Substitutions in a minibinder against a bacterial PC4 domain protein

The target was a bacterial transcriptional coactivator p15 (PC4) C-terminal domain-containing protein.

Target sequence: MAEIKFQIIKNLKVLSKNEKNGWTKEINLISWNDAEPKFDIRSWDPEHHKMGRGVTLSKEELQELLSIDPMEFEE

Starting binder sequence: MSEYEKRILRLARFLSKKASPVVRRAFRRFTDAFEQEAIEMEGLSGEAAREKGIHKAAAAMLEIVEALKTNPALKALE

Predicted structure:
């Protein structure tokens, strides 16, 4: 199998940082194998050369998440 | 327990039990990924790793929802 090609199109948000190793958990738009960019949530090393564990969201999954109302969890 | 932590726990319950099948599946994917991260990077195991994974997954999904609703660059996804 050929290695997976990826290109970070846009960094959207840094969610957290592991202070021990400097890895960050981020939301990015990523093009996998030159495909249309998708939202991706995963850990990255500080130089963004190595990817950690994460999840790529389909458009449908993302749209379902947008329907969640954060106010419903205030109380 | 802090109000933030209470909110995260309520969200985790919703995401695991009451959310749509699409959202529940996504939450499980996040939980599995972050549990594995806790094992590999923090040296946790068993219930501690799972609890950390659940907590981080719910926190991450809350941040995603809030970011998507407040960030103009992200609203292009509708």
């Amino acid at each position: 199998m050929a290695e997976i090609k990826f290109q970070i199109i846009k960094n959207l948000k840094v969610l957290s940082k592991n202070e021990k190793n400097g890895w960050t958990k981020e939301i990015n738009l990523i093009s996998w194998n030159d495909a249309e960019p998708k939202f991706d949530i995963r850990s990255w090393d500080p130089e963004h050369h190595k990817m950690g564990r994460g999840v790529t969201l389909s458009k449908e999954e993302l749209q379902e998440l947008l329907s969640i109302d954060p106010m419903e969890f205030e109380e | 327990m802090s109000e933030y932590e209470k909110r995260i726990l309520r969200l985790a319950r919703f995401l695991s039990k009451k959310a749509s099948p699409v959202v529940r599946r996504a939450f499980r994917r996040f939980t599995d990924a972050f549990e594995q991260e806790a094992i590999e990077m923090e040296g946790l195991s068993g219930e501690a790793a799972r609890e950390k994974g659940i907590h981080k997954a719910a926190a991450a999904m809350l941040e995603i929802v809030e970011a998507l609703k407040t960030n103009p660059a992200l609203k292009a996804l509708e």

All structures and effects on binding described here came from computation rather than from experiment.

The first variant combined Q to M at position 36, in binder helix 2, with L to K at position 77, in helix 4, and left predicted affinity about the same. M36 lay against target R53, as the glutamine had. K77 gave up the leucine's contact with target F39 and only grazed target E36 and K59. The starting design remained the current lead.

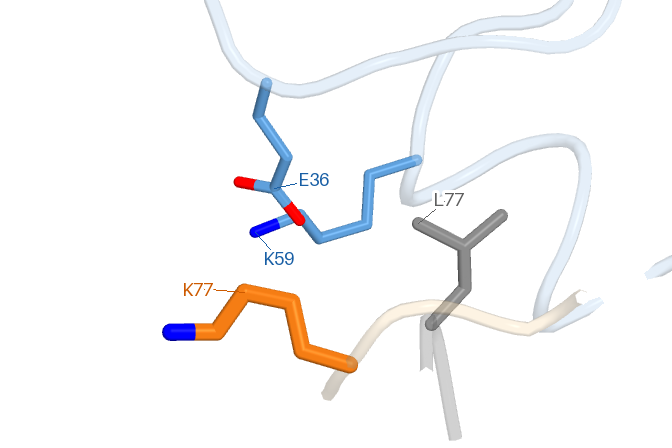
L to K at position 77 near target E36 and K59 (blue), with the old binder overlaid on the new pose, the old side chain gray and the new one orange. Here and below, any dashes link polar atoms that lie close in one sampled model; a bond that most other predictions lack is treated as absent in the text.

Substituting E to D at position 40, in helix 2, was predicted to be harmless. The shorter side chain kept both the negative charge and the salt bridge to target R53, so either length appeared adequate. It was not carried forward.

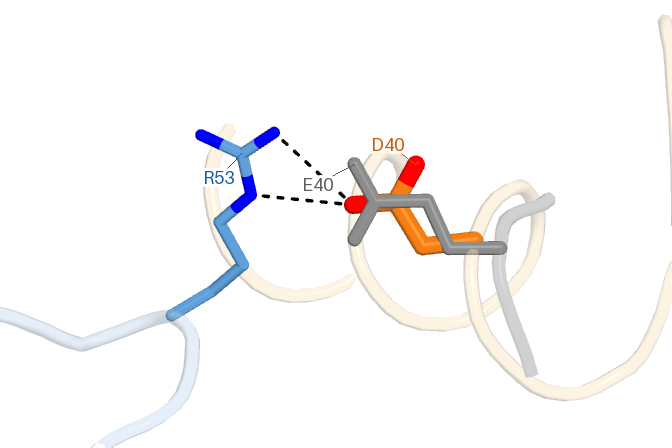
E to D at position 40, with target R53.

Pairing R to E at position 7, in helix 1, with V to W at position 23, in helix 2, sharply decreased predicted affinity. Binder R7 had formed a salt bridge with target E74, and V23 had rested against target E64 and L65. The variant could not be placed reliably on the target and was discarded. Charge repulsion and crowding by the tryptophan were both plausible causes.

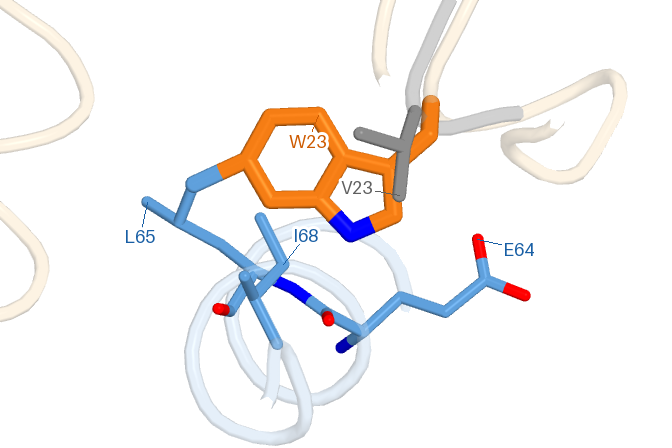
V to W at position 23, with target E64, L65 and I68.

A variant with R to K at position 10, in helix 1, and I to E at position 64, in helix 3, came out far behind in the prediction and was dropped. Binder R10 had hydrogen-bonded to the backbone of target F73, while I64 had contacted target I27 and I41. No dependable pose emerged. Burying a carboxylate among nonpolar residues seemed the likelier problem, although the substitutions were not separated.

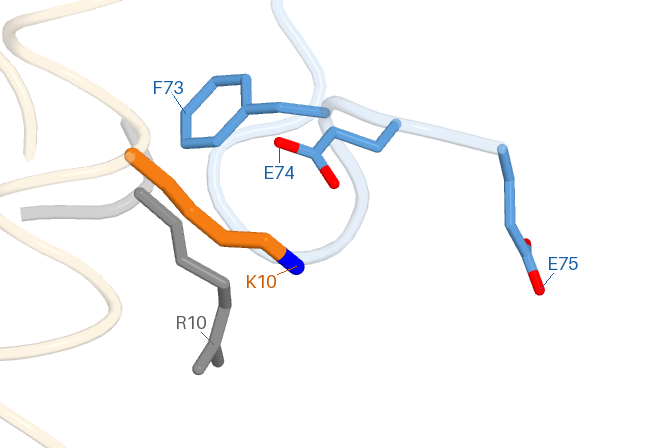
R to K at position 10, with target F73, E74 and E75.

The predicted effect of R to H at position 10 was neutral. Histidine preserved the hydrogen bond to the backbone of target F73 and lay against target F73 and E74, suggesting that this site did not require arginine. The current lead was unchanged.

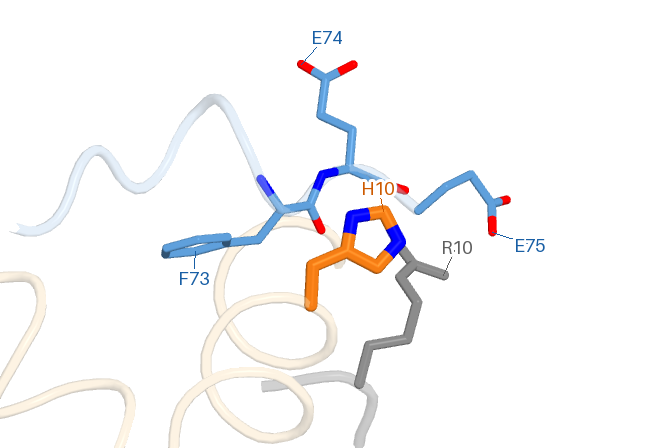
R to H at position 10, with target F73, E74 and E75.

With L to K at position 68, in helix 3, predicted affinity increased greatly. The leucine had sat among target F39, L62 and L66. Lysine kept the L66 contact and added a hydrogen bond to that residue's backbone, plausibly because its long aliphatic stem can pack while its amine reaches a carbonyl near the end of a target helix. Binder I64 also gained target L15 and L66, and binder V65 gained target I68. This variant became the current lead.

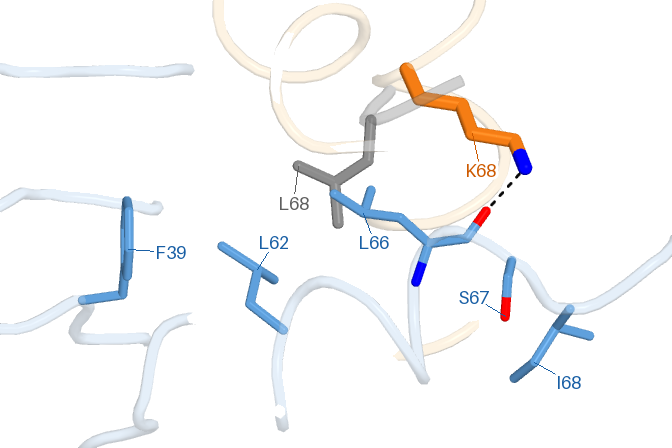
L to K at position 68, with target F39, L62, L66, S67 and I68.

Changing F to Y at position 14, in helix 1, made little difference to predicted affinity. Tyrosine retained the ring's contacts with target E72 and F73, reached target I68 and hydrogen-bonded to E72. The extra contacts brought no evident advantage, and phenylalanine was kept.

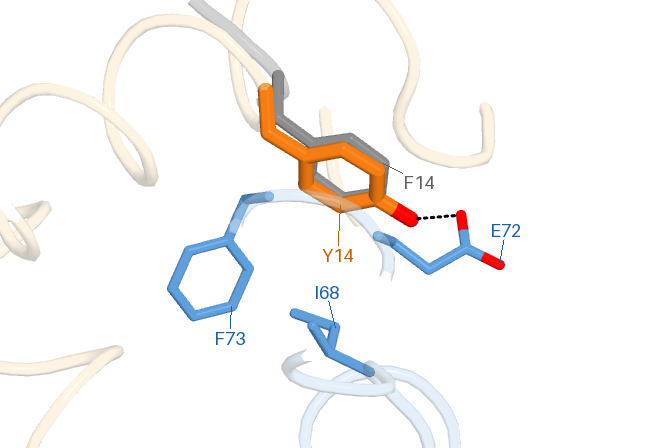
F to Y at position 14, with target I68, E72 and F73.

The substitution K to E at position 56, in helix 3, was predicted to be helpful. The lysine had scarcely met target K25, whereas glutamate lay against it and formed a salt bridge. Replacing a like charge with an opposite one probably explained the gain, and the variant took over as the current lead.

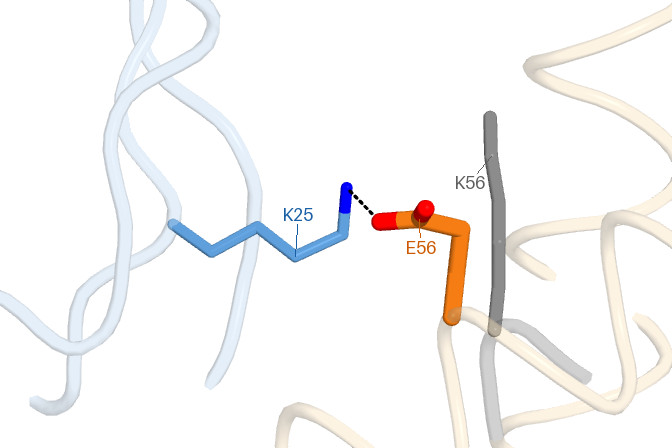
K to E at position 56, with target K25.

For F to K at position 30, in helix 2, the predicted effect was strongly negative. Lysine touched the same target residues as phenylalanine, I41, V55 and L57, which presumably left its charge in a hydrophobic patch with no partner. Binder R29 also lost its hydrogen bond to the backbone of target T56. The substitution was rejected.

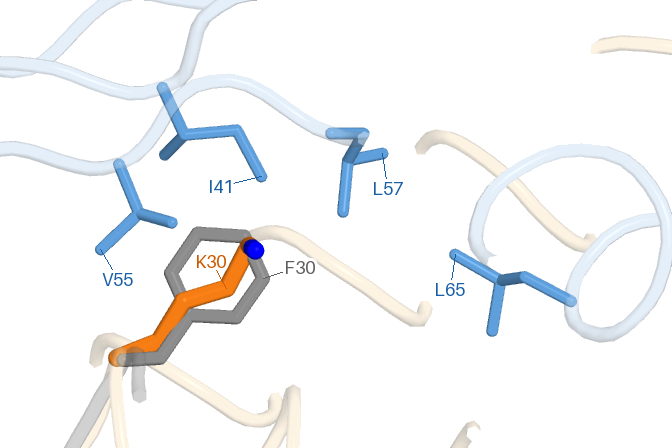
F to K at position 30, with target I41, V55, L57 and L65.

Together, L to S at position 11, in helix 1, and E to W at position 37, in helix 2, were predicted to be harmful and were not retained. S11 still touched target F73, though serine offers less nonpolar surface. W37 spread over target W23, S43, G52 and R53 and kept a hydrogen bond to S43, but lacked the glutamate's salt bridge to target K25 and hydrogen bond to the R53 backbone. Either substitution could have been responsible.

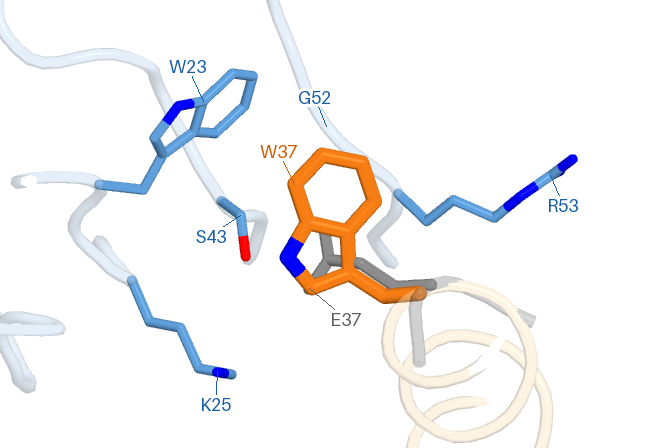
E to W at position 37, with target W23, K25, S43, G52 and R53.

The variant with E to S at position 78, the binder's C-terminal residue, came out ahead in the prediction and became the current lead. Both side chains only brushed target L66, so the contacts did not explain the gain.

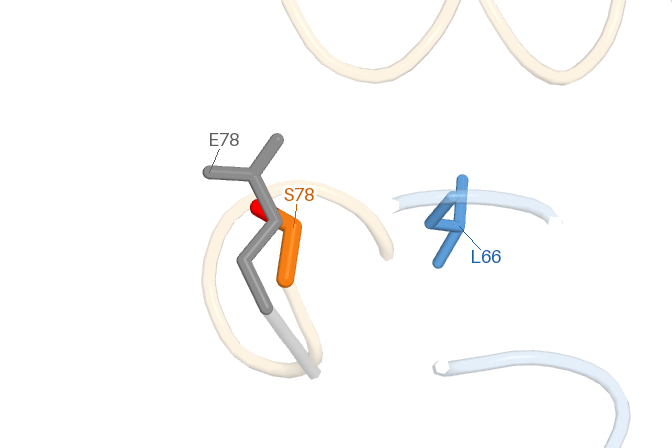
E to S at position 78, with target L66.

Combining F to V at position 34 with E to W at position 40, both in helix 2, left predicted affinity essentially level. Valine maintained the contact with target K25, while tryptophan lost the salt bridge to target R53 and found no stable partner. Binder R29 also lost its polar links to target T56 and E61. New packing by binder V23 and F30 may have compensated. Neither substitution was kept.

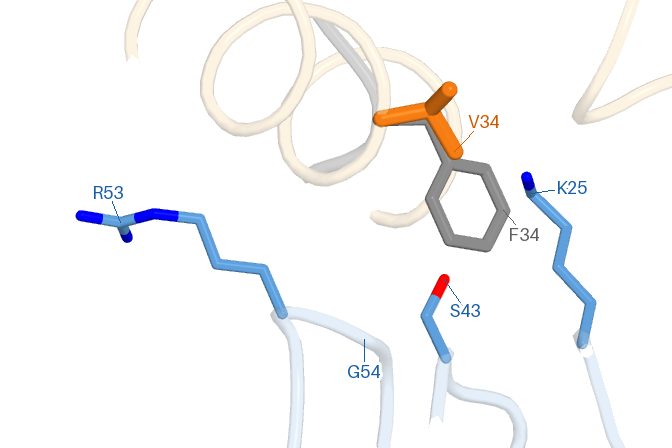
F to V at position 34, with target K25, S43, R53 and G54.

Substituting A to S at position 60, in helix 3, had a neutral predicted effect. Alanine made only marginal contact with target L15, as did serine with target L15 and K25, so either small residue seemed to fit. The current lead stood.

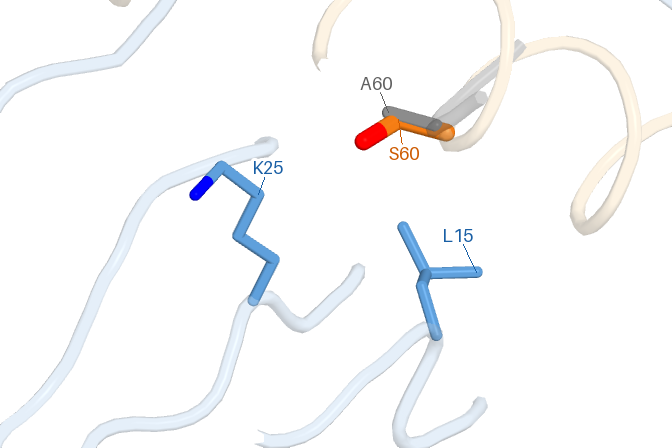
A to S at position 60, with target L15 and K25.

The substitution I to V at position 64 was predicted to be harmless, but was not adopted. Valine stayed against target L15 and L65 and no longer reached target I41. A slightly smaller side chain was apparently tolerated when it remained nonpolar.

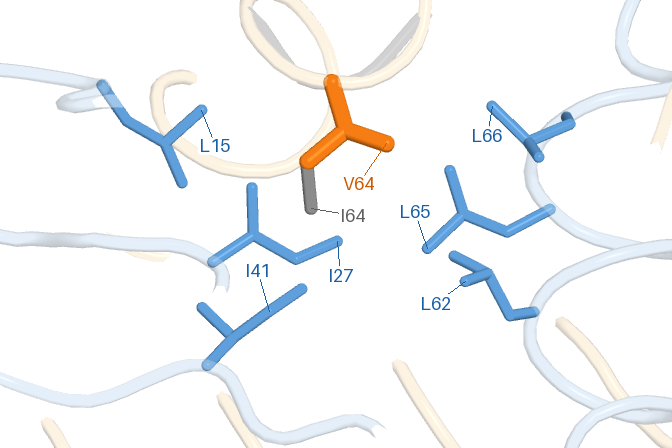
I to V at position 64, with target L15, I27, I41, L62, L65 and L66.

With S to Y at position 20, in the loop after helix 1, and R to T at position 29, in helix 2, predicted affinity decreased. Tyrosine lost the serine's hydrogen bond to target E64. Threonine still touched target V55, but made neither the arginine's hydrogen bond to the target T56 backbone nor its salt bridge to target E61. Polar losses at either site could have mattered, and the pair was set aside.

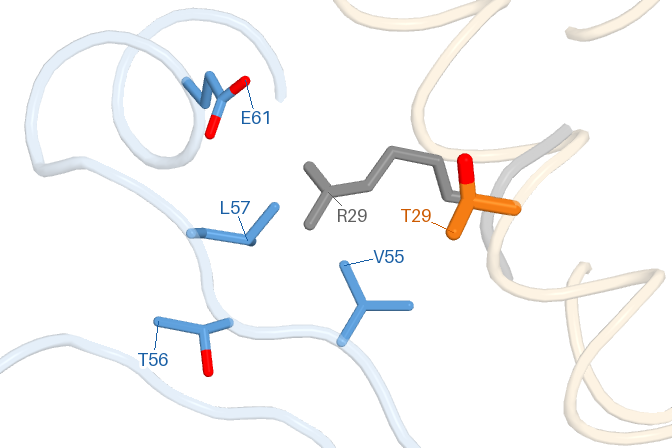
R to T at position 29, with target V55, T56, L57 and E61.

For F to L at position 30 together with E to V at position 63, in helix 3, the predicted effect was positive. Leucine kept target I41 and V55 and gave up L57 but, unlike the earlier lysine, introduced no charge. Valine added target K13 to the existing L15 contact. Binder R10, V23 and I64 gained contacts with target E75, L65 and I27, respectively. The overall fit may have improved, though neither substitution could be credited alone. Both entered the current lead.

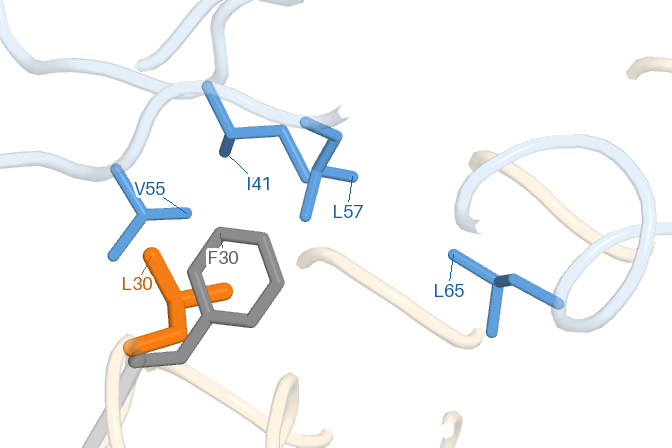
F to L at position 30, with target I41, V55, L57 and L65.

A variant with M to E at position 41, in helix 2, and V to E at position 63 came out about even in the prediction and was not taken up. E41 lost the methionine's contact with target W23, and E63 touched target L15 but no longer K13. Tolerance of the restored glutamate hinted that binder V63 was not essential, although the accompanying substitution left this uncertain.

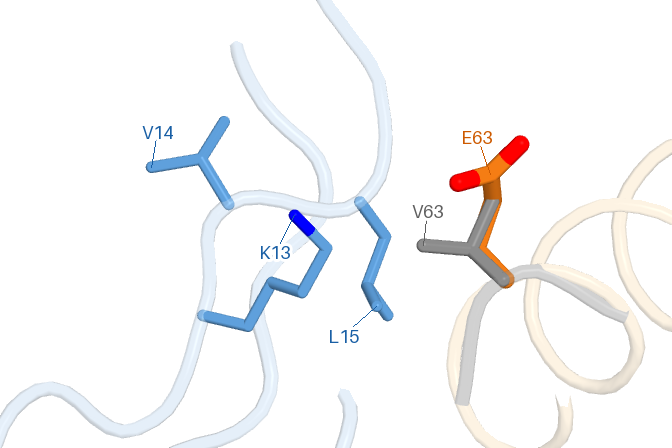
V to E at position 63, with target K13, V14 and L15.

The best design carried F to L at position 30, K to E at position 56, E to V at position 63, L to K at position 68 and E to S at position 78. It came out far ahead of the starting design in the prediction, with a confidently modelled interface.

Final binder sequence: MSEYEKRILRLARFLSKKASPVVRRAFRRLTDAFEQEAIEMEGLSGEAAREKGIHEAAAAMLVIVEAKKTNPALKALS

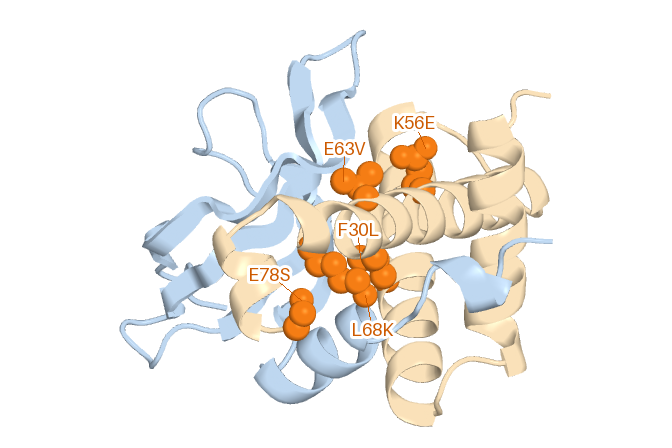
The final complex, with the target pale blue, the binder pale orange and side chains that differ from the start as orange spheres.

Overall, the predictions favored a nonpolar center bordered by well-matched polar groups. At the center, binder L30 covered target I41 and V55, isoleucine or valine at position 64 met target L15 and L65, and V23 lay on target L65. Binder L11 and an aromatic residue at position 14 covered target F73. At the border, the clearest single gains came from lysine at position 68, bonding to the target L66 backbone, and glutamate at position 56, facing target K25. Serine at position 78 was also favored, for no evident reason. Binder position 10 accepted arginine or histidine, and position 40 accepted either acidic residue.

The predictions argued against lysine at binder position 30, in the hydrophobic patch, and at position 56, beside a like charge. On the weaker evidence of paired substitutions, they also favored keeping binder R7, S20, R29 and E37 for their salt bridges and hydrogen bonds, and avoiding a bulky residue at position 23 or a charge at position 64.